The target is an mRNA interferase, with this sequence: MSVRRGDIYWVAFDPVKGSEQGGLRPAVVVQNDVGNRYSPTTIVAAITRTLPPRPYPFTVIVSPEESGLPEVSLINCGQLATIQQAGPASRLRPPRGEDRVRPIGRVSDERMRDVNDALRFSLELS

The starting design is a 65-residue minibinder: MKKIEYFFPDEDDKNGPLSAKKRKFLKKNAKVVYEYYKKLVKKGKFKDATFEELEDGFRVTLIKK

Predicted structure:
Amino acid sequence: MSVRRGDIYWVAFDPVKGSEQGGLRPAVVVQNDVGNRYSPTTIVAAITRTLPPRPYPFTVIVSPEESGLPEVSLINCGQLATIQQAGPASRLRPPRGEDRVRPIGRVSDERMRDVNDALRFSLELS
Amino acid sequence: MKKIEYFFPDEDDKNGPLSAKKRKFLKKNAKVVYEYYKKLVKKGKFKDATFEELEDGFRVTLIKK
């Protein structure tokens, strides 16, 4: 029932539009699984398939084999959001054409170690 | 002929104790982009893709058809 660290979901990042499908982006869960199990919220990092010409050092770029997404994608560890895991305020969204929220991919455990490093860079932690 | 460049800058102190780790991290990101587009070149979707290791970072260049 709770989300797991490393899972990728569709997330509504632009609540100003009010559309359930508008502003949707993939995002990877970066909150630890103790928090995911016991908190009503989780923390995600936004994903884009639009690579910037000069990617920041706090990004992790993953292949489709490493993420389960159809294209090379960028995990932006500088774009974090705290979201509700369930209920009417949740920004988690089902895949297009489906009625249940589910993961649309998962970042490999190896690459999640690189996500750990990107989070440390982004937050200036040792 | 259209050209797309991705540059991964190594802007941190190169002599610090973490500089080699950060540079390796940047190189891995650049290599993922390069390898992905090399596959698209083999499929005929791009004309070429190149990878360059530079003193100040890494550059991936794509040549579109």

All structures and changes in binding described here are computed predictions, not measurements.

The binder sits on the target through its first strand and first helix. On the strand, Y6 lies against target L51, P52 and P53, F7 makes a backbone hydrogen bond with target P53, and F8 touches target P55 and I61. In the middle of the helix, F25 rests between a target strand and helix, N29 hydrogen-bonds to the backbone of target T59 and I61, and V32 and V33 both meet target I61. Binder K21, K28 and K39 form salt bridges with target D117, D114 and E65, respectively. Each round modifies the best design so far, called the template.

## Round 1: positions 21, 25 and 36

Variant K21N/F25S/Y36L is predicted to behave as a severely compromised binder, and no reliable bound arrangement emerges. N21 lacks the charge that pairs with target D117, S25 gives up a ring reaching from target V60 to F121, and L36 replaces the ring against target P64, E71 and V72. Any of these losses could contribute.

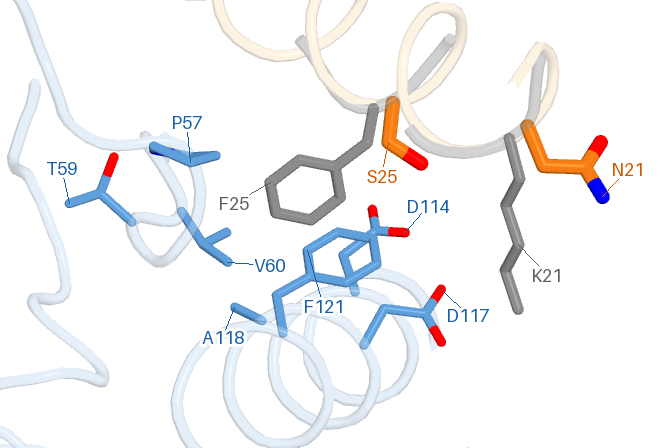
F25S and K21N overlaid on the template's pose near target V60, D117 and F121, with old side chains gray, new ones orange and target residues blue. Here and below, any dashes link polar atoms that lie close in one sampled model; only those that persist from model to model count as bonds in the text.

## Round 2: position 33

The V33K variant is one to drop: it is predicted to bind far worse. V33 nestles against target L51 and I61, whereas the lysine variant cannot be placed with confidence. A long, charged side chain probably fits poorly against these hydrocarbon groups, which offer nothing to replace the water it would shed.

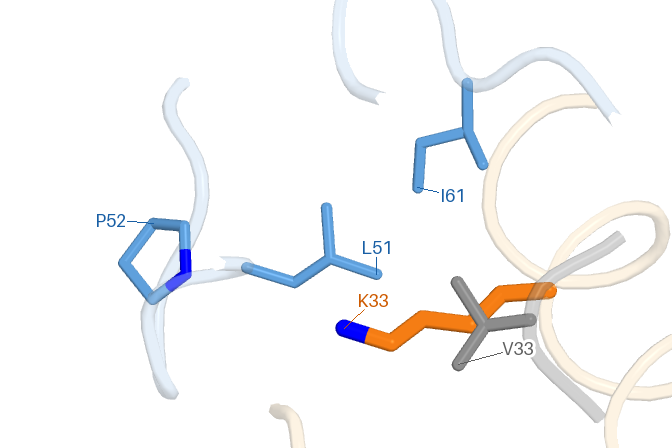
V33K beside target L51, P52 and I61.

## Round 3: positions 28 and 29

After K28Q and N29Y, the binder is expected to bind much more loosely, and its position becomes uncertain. Q28 gives up the salt bridge to target D114. Y29 puts a bulky ring where a small amide bonds to the backbone of target T59 and I61. Either change could disturb the seating of the helix.

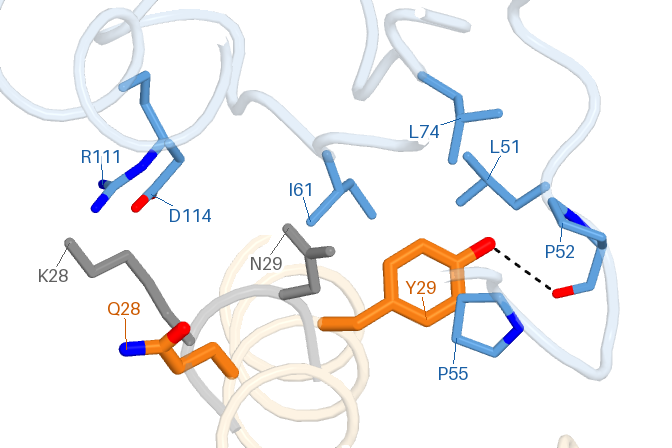
N29Y and K28Q with target P55, I61, R111 and D114.

## Round 4: position 22

Variant K22Y behaves as a compromised binder in the prediction. K22 leans on target F121; tyrosine keeps that contact and adds target P57. The contacts do not explain the loss, but they show that touching more of the target need not improve a design.

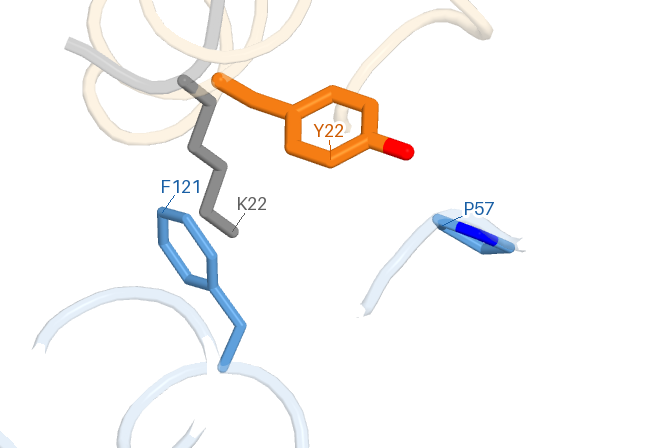
K22Y next to target P57 and F121.

## Round 5: positions 5 and 39

The E5R/K39S variant is a drop, with far weaker computed binding and no dependable placement. E5 only grazes target P53, while K39 pairs with target E65. Losing that salt bridge is a plausible cause, although the charge reversal on the binder's strand could also matter.

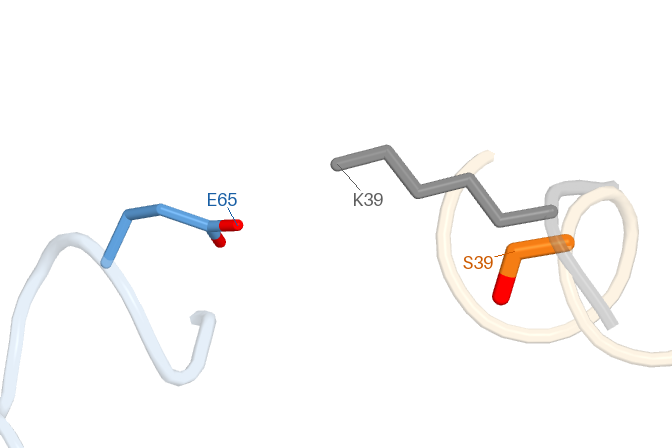
K39S opposite target E65.

## Round 6: position 32

After V32S, the binder is predicted to hold much more loosely. V32 fits against target I61, V62 and S63, and with serine the complex has no well-defined arrangement. The smaller, polar side chain probably fails to cover the surface that valine's two methyl groups bury.

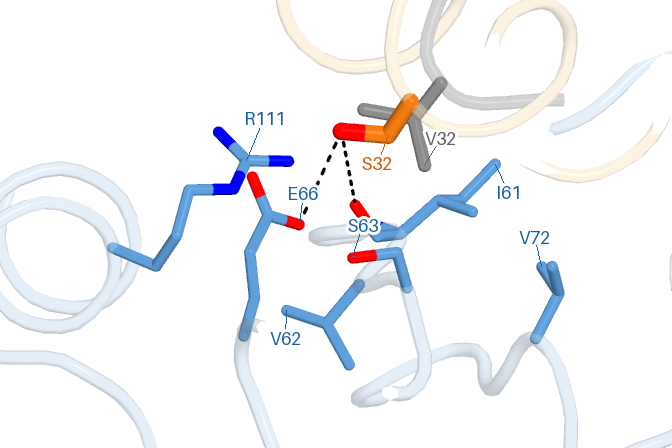
V32S among target I61, V62, S63 and V72.

## Round 7: position 25

Variant F25L is modelled as an improved binder and becomes the template. Leucine keeps target D114, A118 and F121 but lets go of T59, V60 and D117, while binder K21 now also rests against target D117. Despite the smaller footprint, a compact hydrophobic side chain may let the helix settle more comfortably.

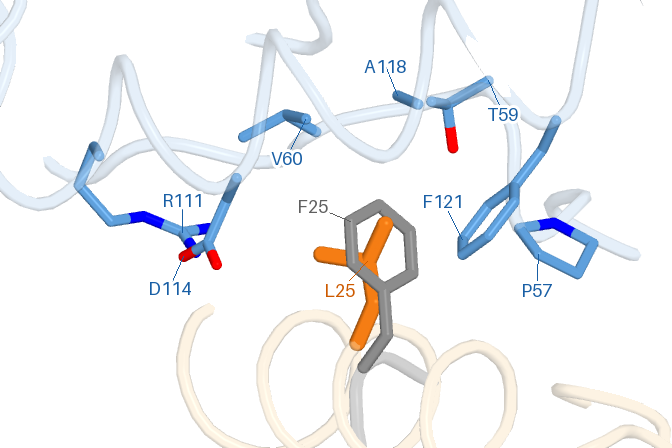
F25L amid target T59, V60, D114, A118 and F121.

## Round 8: positions 6, 20, 25 and 28

The Y6F/A20P/L25M/K28R variant is set aside; it is predicted to bind worse. M25 loses target A118 and F121, and R28 lacks the template's salt bridge to target E110. F6 adds a contact with target P53. P20 makes no steady contact, but proline may strain the helix. The individual effects cannot be separated.

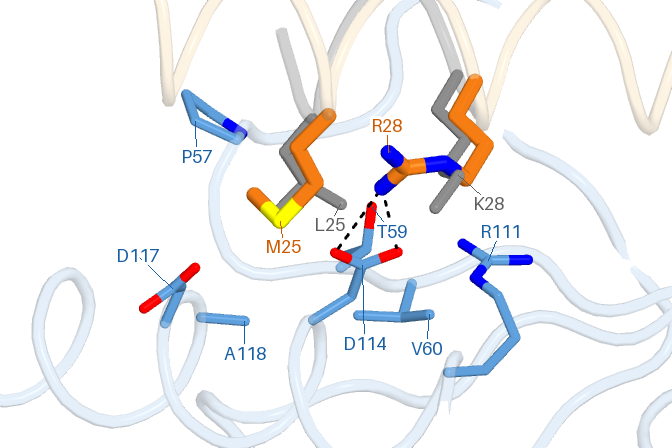
L25M and K28R near target V60, R111, D114 and A118.

## Round 9: positions 5, 21 and 29

After E5R, K21I and N29L, expected binding is far looser, with no trustworthy pose. Leucine is close to asparagine in size but cannot make its side-chain hydrogen bonds to target R111 and the backbone of T59 and I61. I21 also forfeits the bridge to target D117, and the part played by the peripheral R5 is unclear.

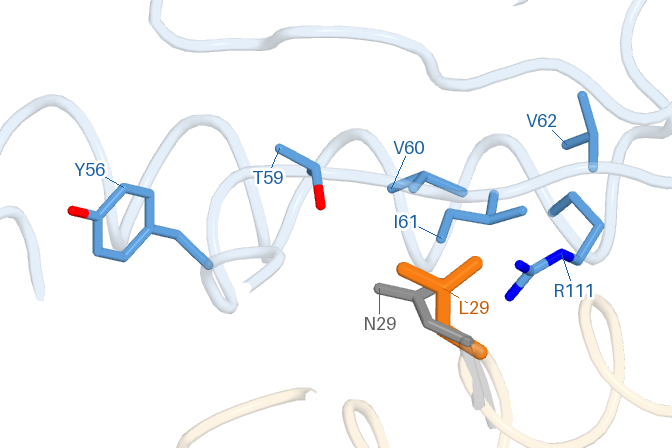
N29L superimposed on the template's pose, by target T59, V60, I61 and R111.

## Round 10: position 37

Variant Y37S is predicted to behave about like the template, which stays unchanged. Y37 just brushes target V72, and serine has no lasting contact. Neighbouring binder Y36 also loses target P64 and E71 at no evident cost, suggesting some tolerance at this edge of the interface.

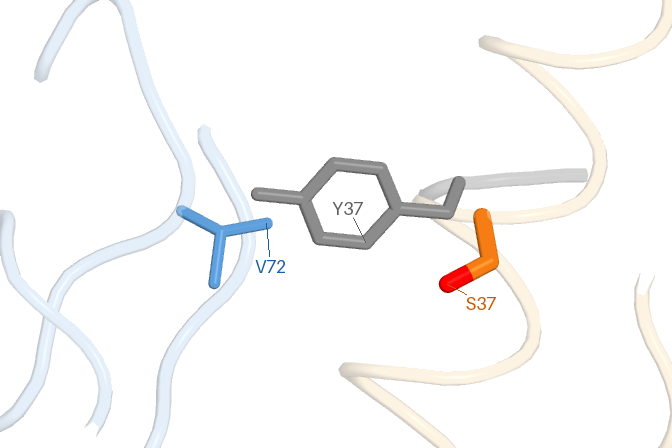
Y37S near target V72.

## Round 11: positions 7, 21 and 28

The F7I/K21Y/K28R variant is a drop; its modelled binding is weaker. I7 preserves the backbone hydrogen bond to target P53, and R28 keeps the bridges to target E110 and D114. Y21, however, only skims target D117 and F121. Its lost salt bridge to D117 is the likeliest explanation, though it is not tested alone.

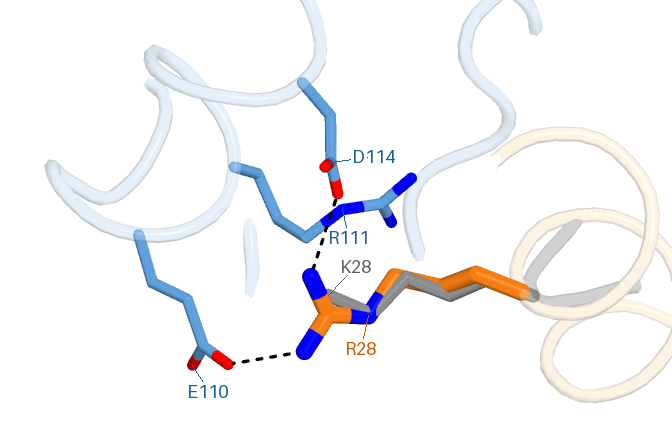
K28R with target E110, R111 and D114.

## Round 12: positions 7, 8, 25 and 29

After F7A, F8A, L25F and N29M, the binder is computed to bind far more loosely and finds no clear seat. A7 and A8 remove rings that lie on target R54, P55 and I61. F25 reverses an earlier gain, and M29 lacks the amide that engages the target backbone. Several losses probably add up.

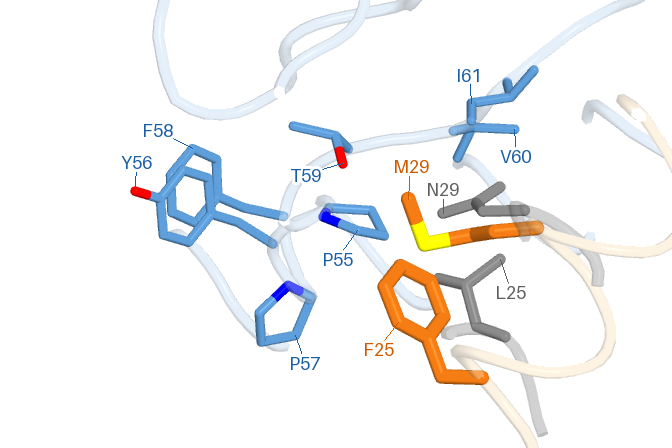
N29M and L25F along target P55 to I61.

## Round 13: positions 6, 12, 25 and 28

Variant Y6F/D12Y/L25S/K28R comes out as a badly compromised binder in the prediction. F6 keeps target L51 and P52, and loop residue Y12 newly reaches target Y56, P57 and F121. But S25 loses target A118 and F121, R28 loses target E110, and binder K22 slips off target F121. The new loop contacts apparently cannot offset the losses along the helix.

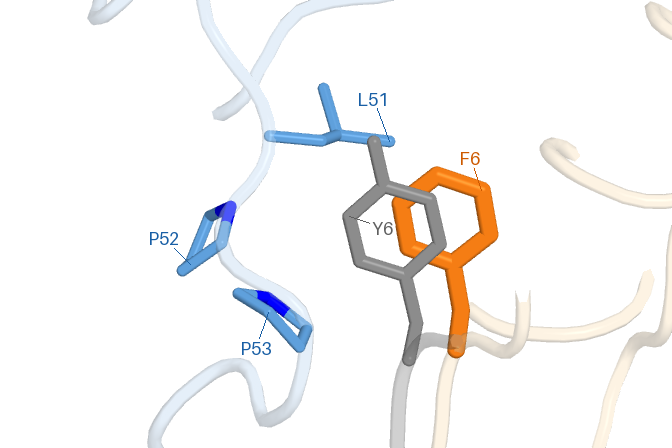
Y6F against target L51, P52 and P53.

## Round 14: positions 29, 36 and 37

The N29E/Y36T/Y37R variant is discarded, with much worse predicted binding and an unresolved placement. Unlike asparagine, a charged glutamate side chain cannot donate a hydrogen bond to the target backbone, and it is costly to bury. T36 and R37 also remove both rings near target V72, so position 29 may not be solely responsible.

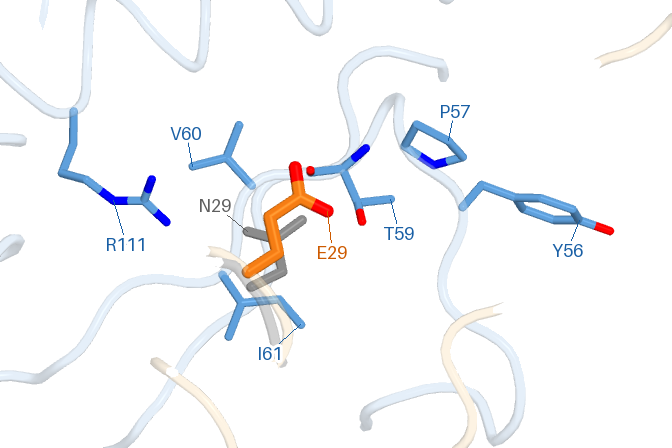
N29E laid onto the template's pose, near target T59, V60, I61 and R111.

## Round 15: positions 14 and 26

After K14L and L26M, the binder is expected to bind tighter, and both replacements enter the template. M26 touches target P57 as leucine does, and position 14 has no steady contact before or after. Binder D13 gains a salt bridge to target R54. A shift in the loop could be helping, but neither replacement's own contacts explain the gain.

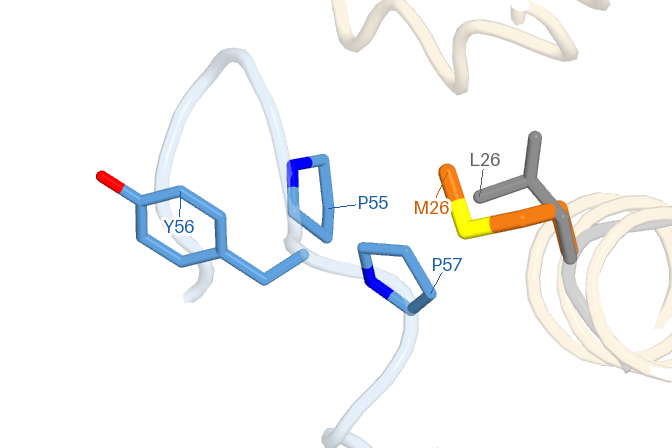
L26M beside target P55, Y56 and P57.

## Round 16: positions 28 and 29

Variant K28H/N29S is predicted to be a severely compromised binder. H28 trades the salt bridge with target D114 for hydrogen bonds to target E66 and R111. S29 still touches target I61 but loses asparagine's hydrogen bonds, probably because it is too short. Binder K21 and K22 both leave target F121, suggesting that the helix shifts.

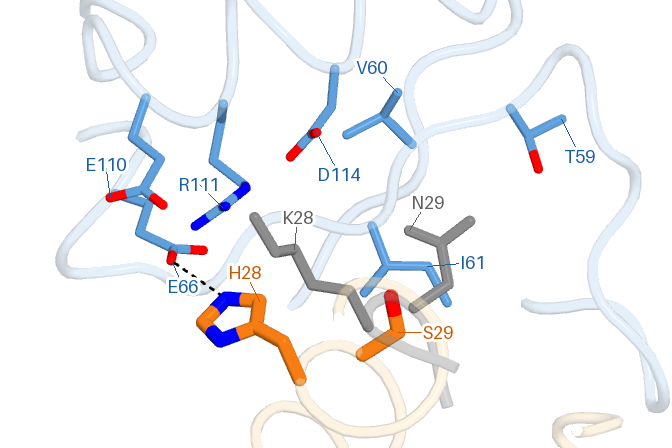
K28H and N29S with target T59, I61, E66, R111 and D114.

## Round 17: positions 8, 22, 25 and 28

The F8M/K22F/L25Y/K28E variant is a drop: computed binding is far worse, and no convincing complex forms. E28 brings a negative charge toward target D114, and Y25 restores bulk where leucine outperforms phenylalanine. Both are plausible causes, but M8 and F22 also alter side chains that meet target P55, P57, I61 and F121.

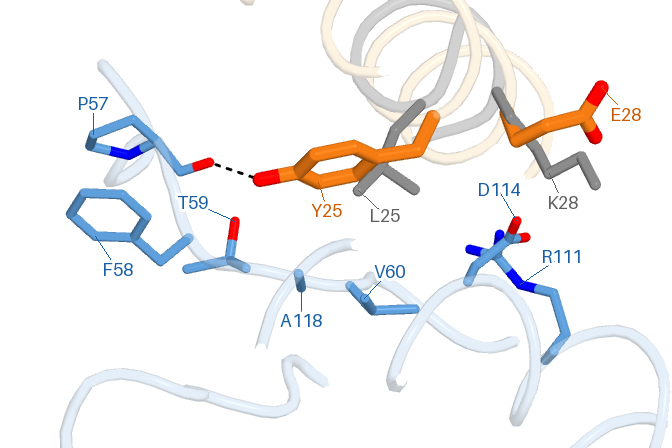
L25Y and K28E near target V60, R111, D114 and A118.

## Round 18: positions 6, 15 and 22

After Y6F, N15F and K22Y, predicted binding is tighter, and all three carry forward. N15 has no stable contact, whereas F15 lies against target Y56, P57 and F121. Y22 hydrogen-bonds to the backbone of target D117 and F121, and F6 keeps target L51 and P52. Since K22Y alone is unfavorable in round 4, its value may depend on its neighbours, or the other replacements may outweigh it.

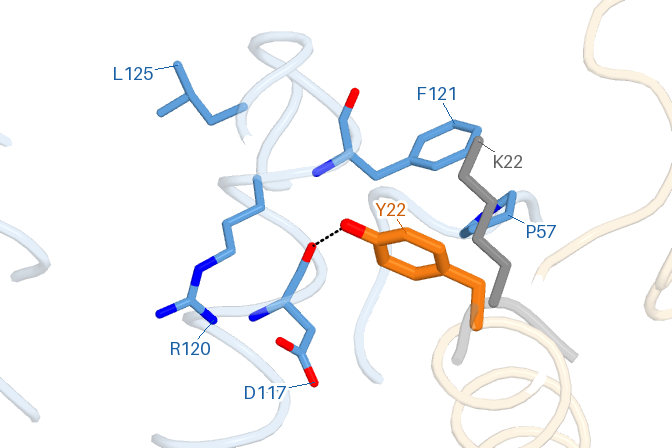
K22Y among target P57, D117, R120 and F121.

## Round 19: positions 1, 12, 13 and 14

Variant M1G/D12Y/D13P/L14E is modelled as an improved binder and becomes the template. Y12 gives up aspartate's bonds to target R54 and Y56, instead resting on target Y56 and P57 and hydrogen-bonding to the backbone of P55. E14 now supplies a hydrogen bond to target Y56. G1 and P13 make no steady contact, though proline may stiffen the loop. The gain belongs to the set as a whole.

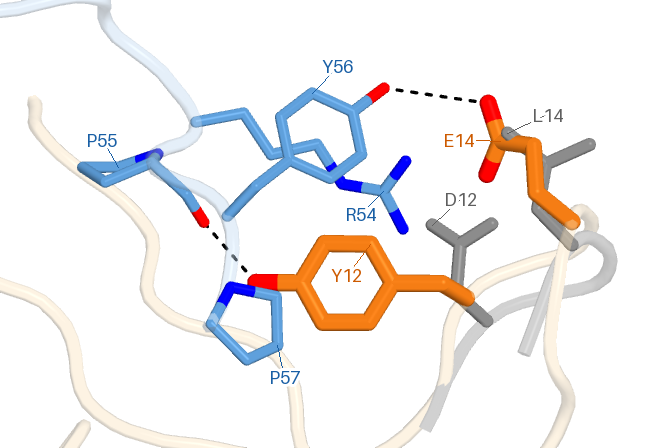
D12Y and L14E by target R54, P55, Y56 and P57.

## The final design

The best design overall comes from round 19: GKKIEFFFPDEYPEFGPLSAKYRKLMKKNAKVVYEYYKKLVKKGKFKDATFEELEDGFRVTLIKK

Relative to the start, it carries M1G, Y6F, D12Y, D13P, K14E, N15F, K22Y, F25L and L26M. It is predicted to bind far better, with a confidently modelled interface.

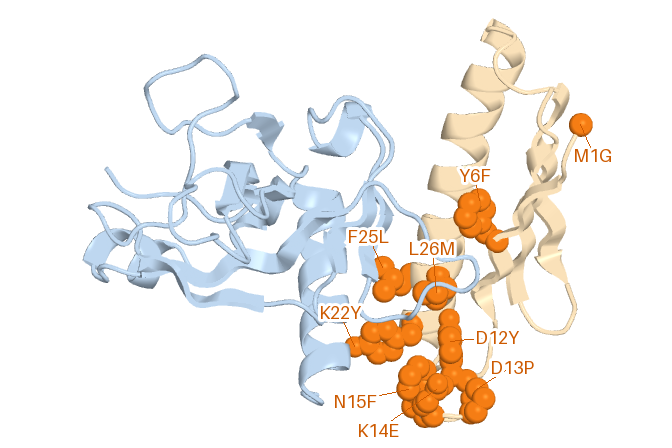
The final complex, with the target pale blue, the binder pale orange and side chains that differ from the start as orange spheres.

## What this target wants

The predictions favor compact hydrophobic side chains in the middle of the binder's helix: valines at 32 and 33 by target I61, and leucine at 25 facing the target helix. These preferences rest on single replacements. Asparagine at 29 appears to anchor the helix to the backbone of target T59 and I61. Every variant lacking it fares far worse, although each also carries other changes.

Around this centre, the favored designs keep lysines at 21, 28 and 39 opposite target D117, D114 and E65, aromatic rings at 6, 8 and 36, and a backbone hydrogen bond from position 7 to target P53. Further predicted gains come with combinations that cover target Y56, P57 and F121, using aromatic residues at 12, 15 and 22, methionine at 26 and a hydrogen-bonding glutamate at 14.

The predictions argue against a charge at 33, a small polar residue at 32 and a bulky ring at 25. With less certainty, they also disfavor serine at 25, replacing N29 or breaking the lysine salt bridges. Extra contacts at the rim appear useful only while the central ones stay intact.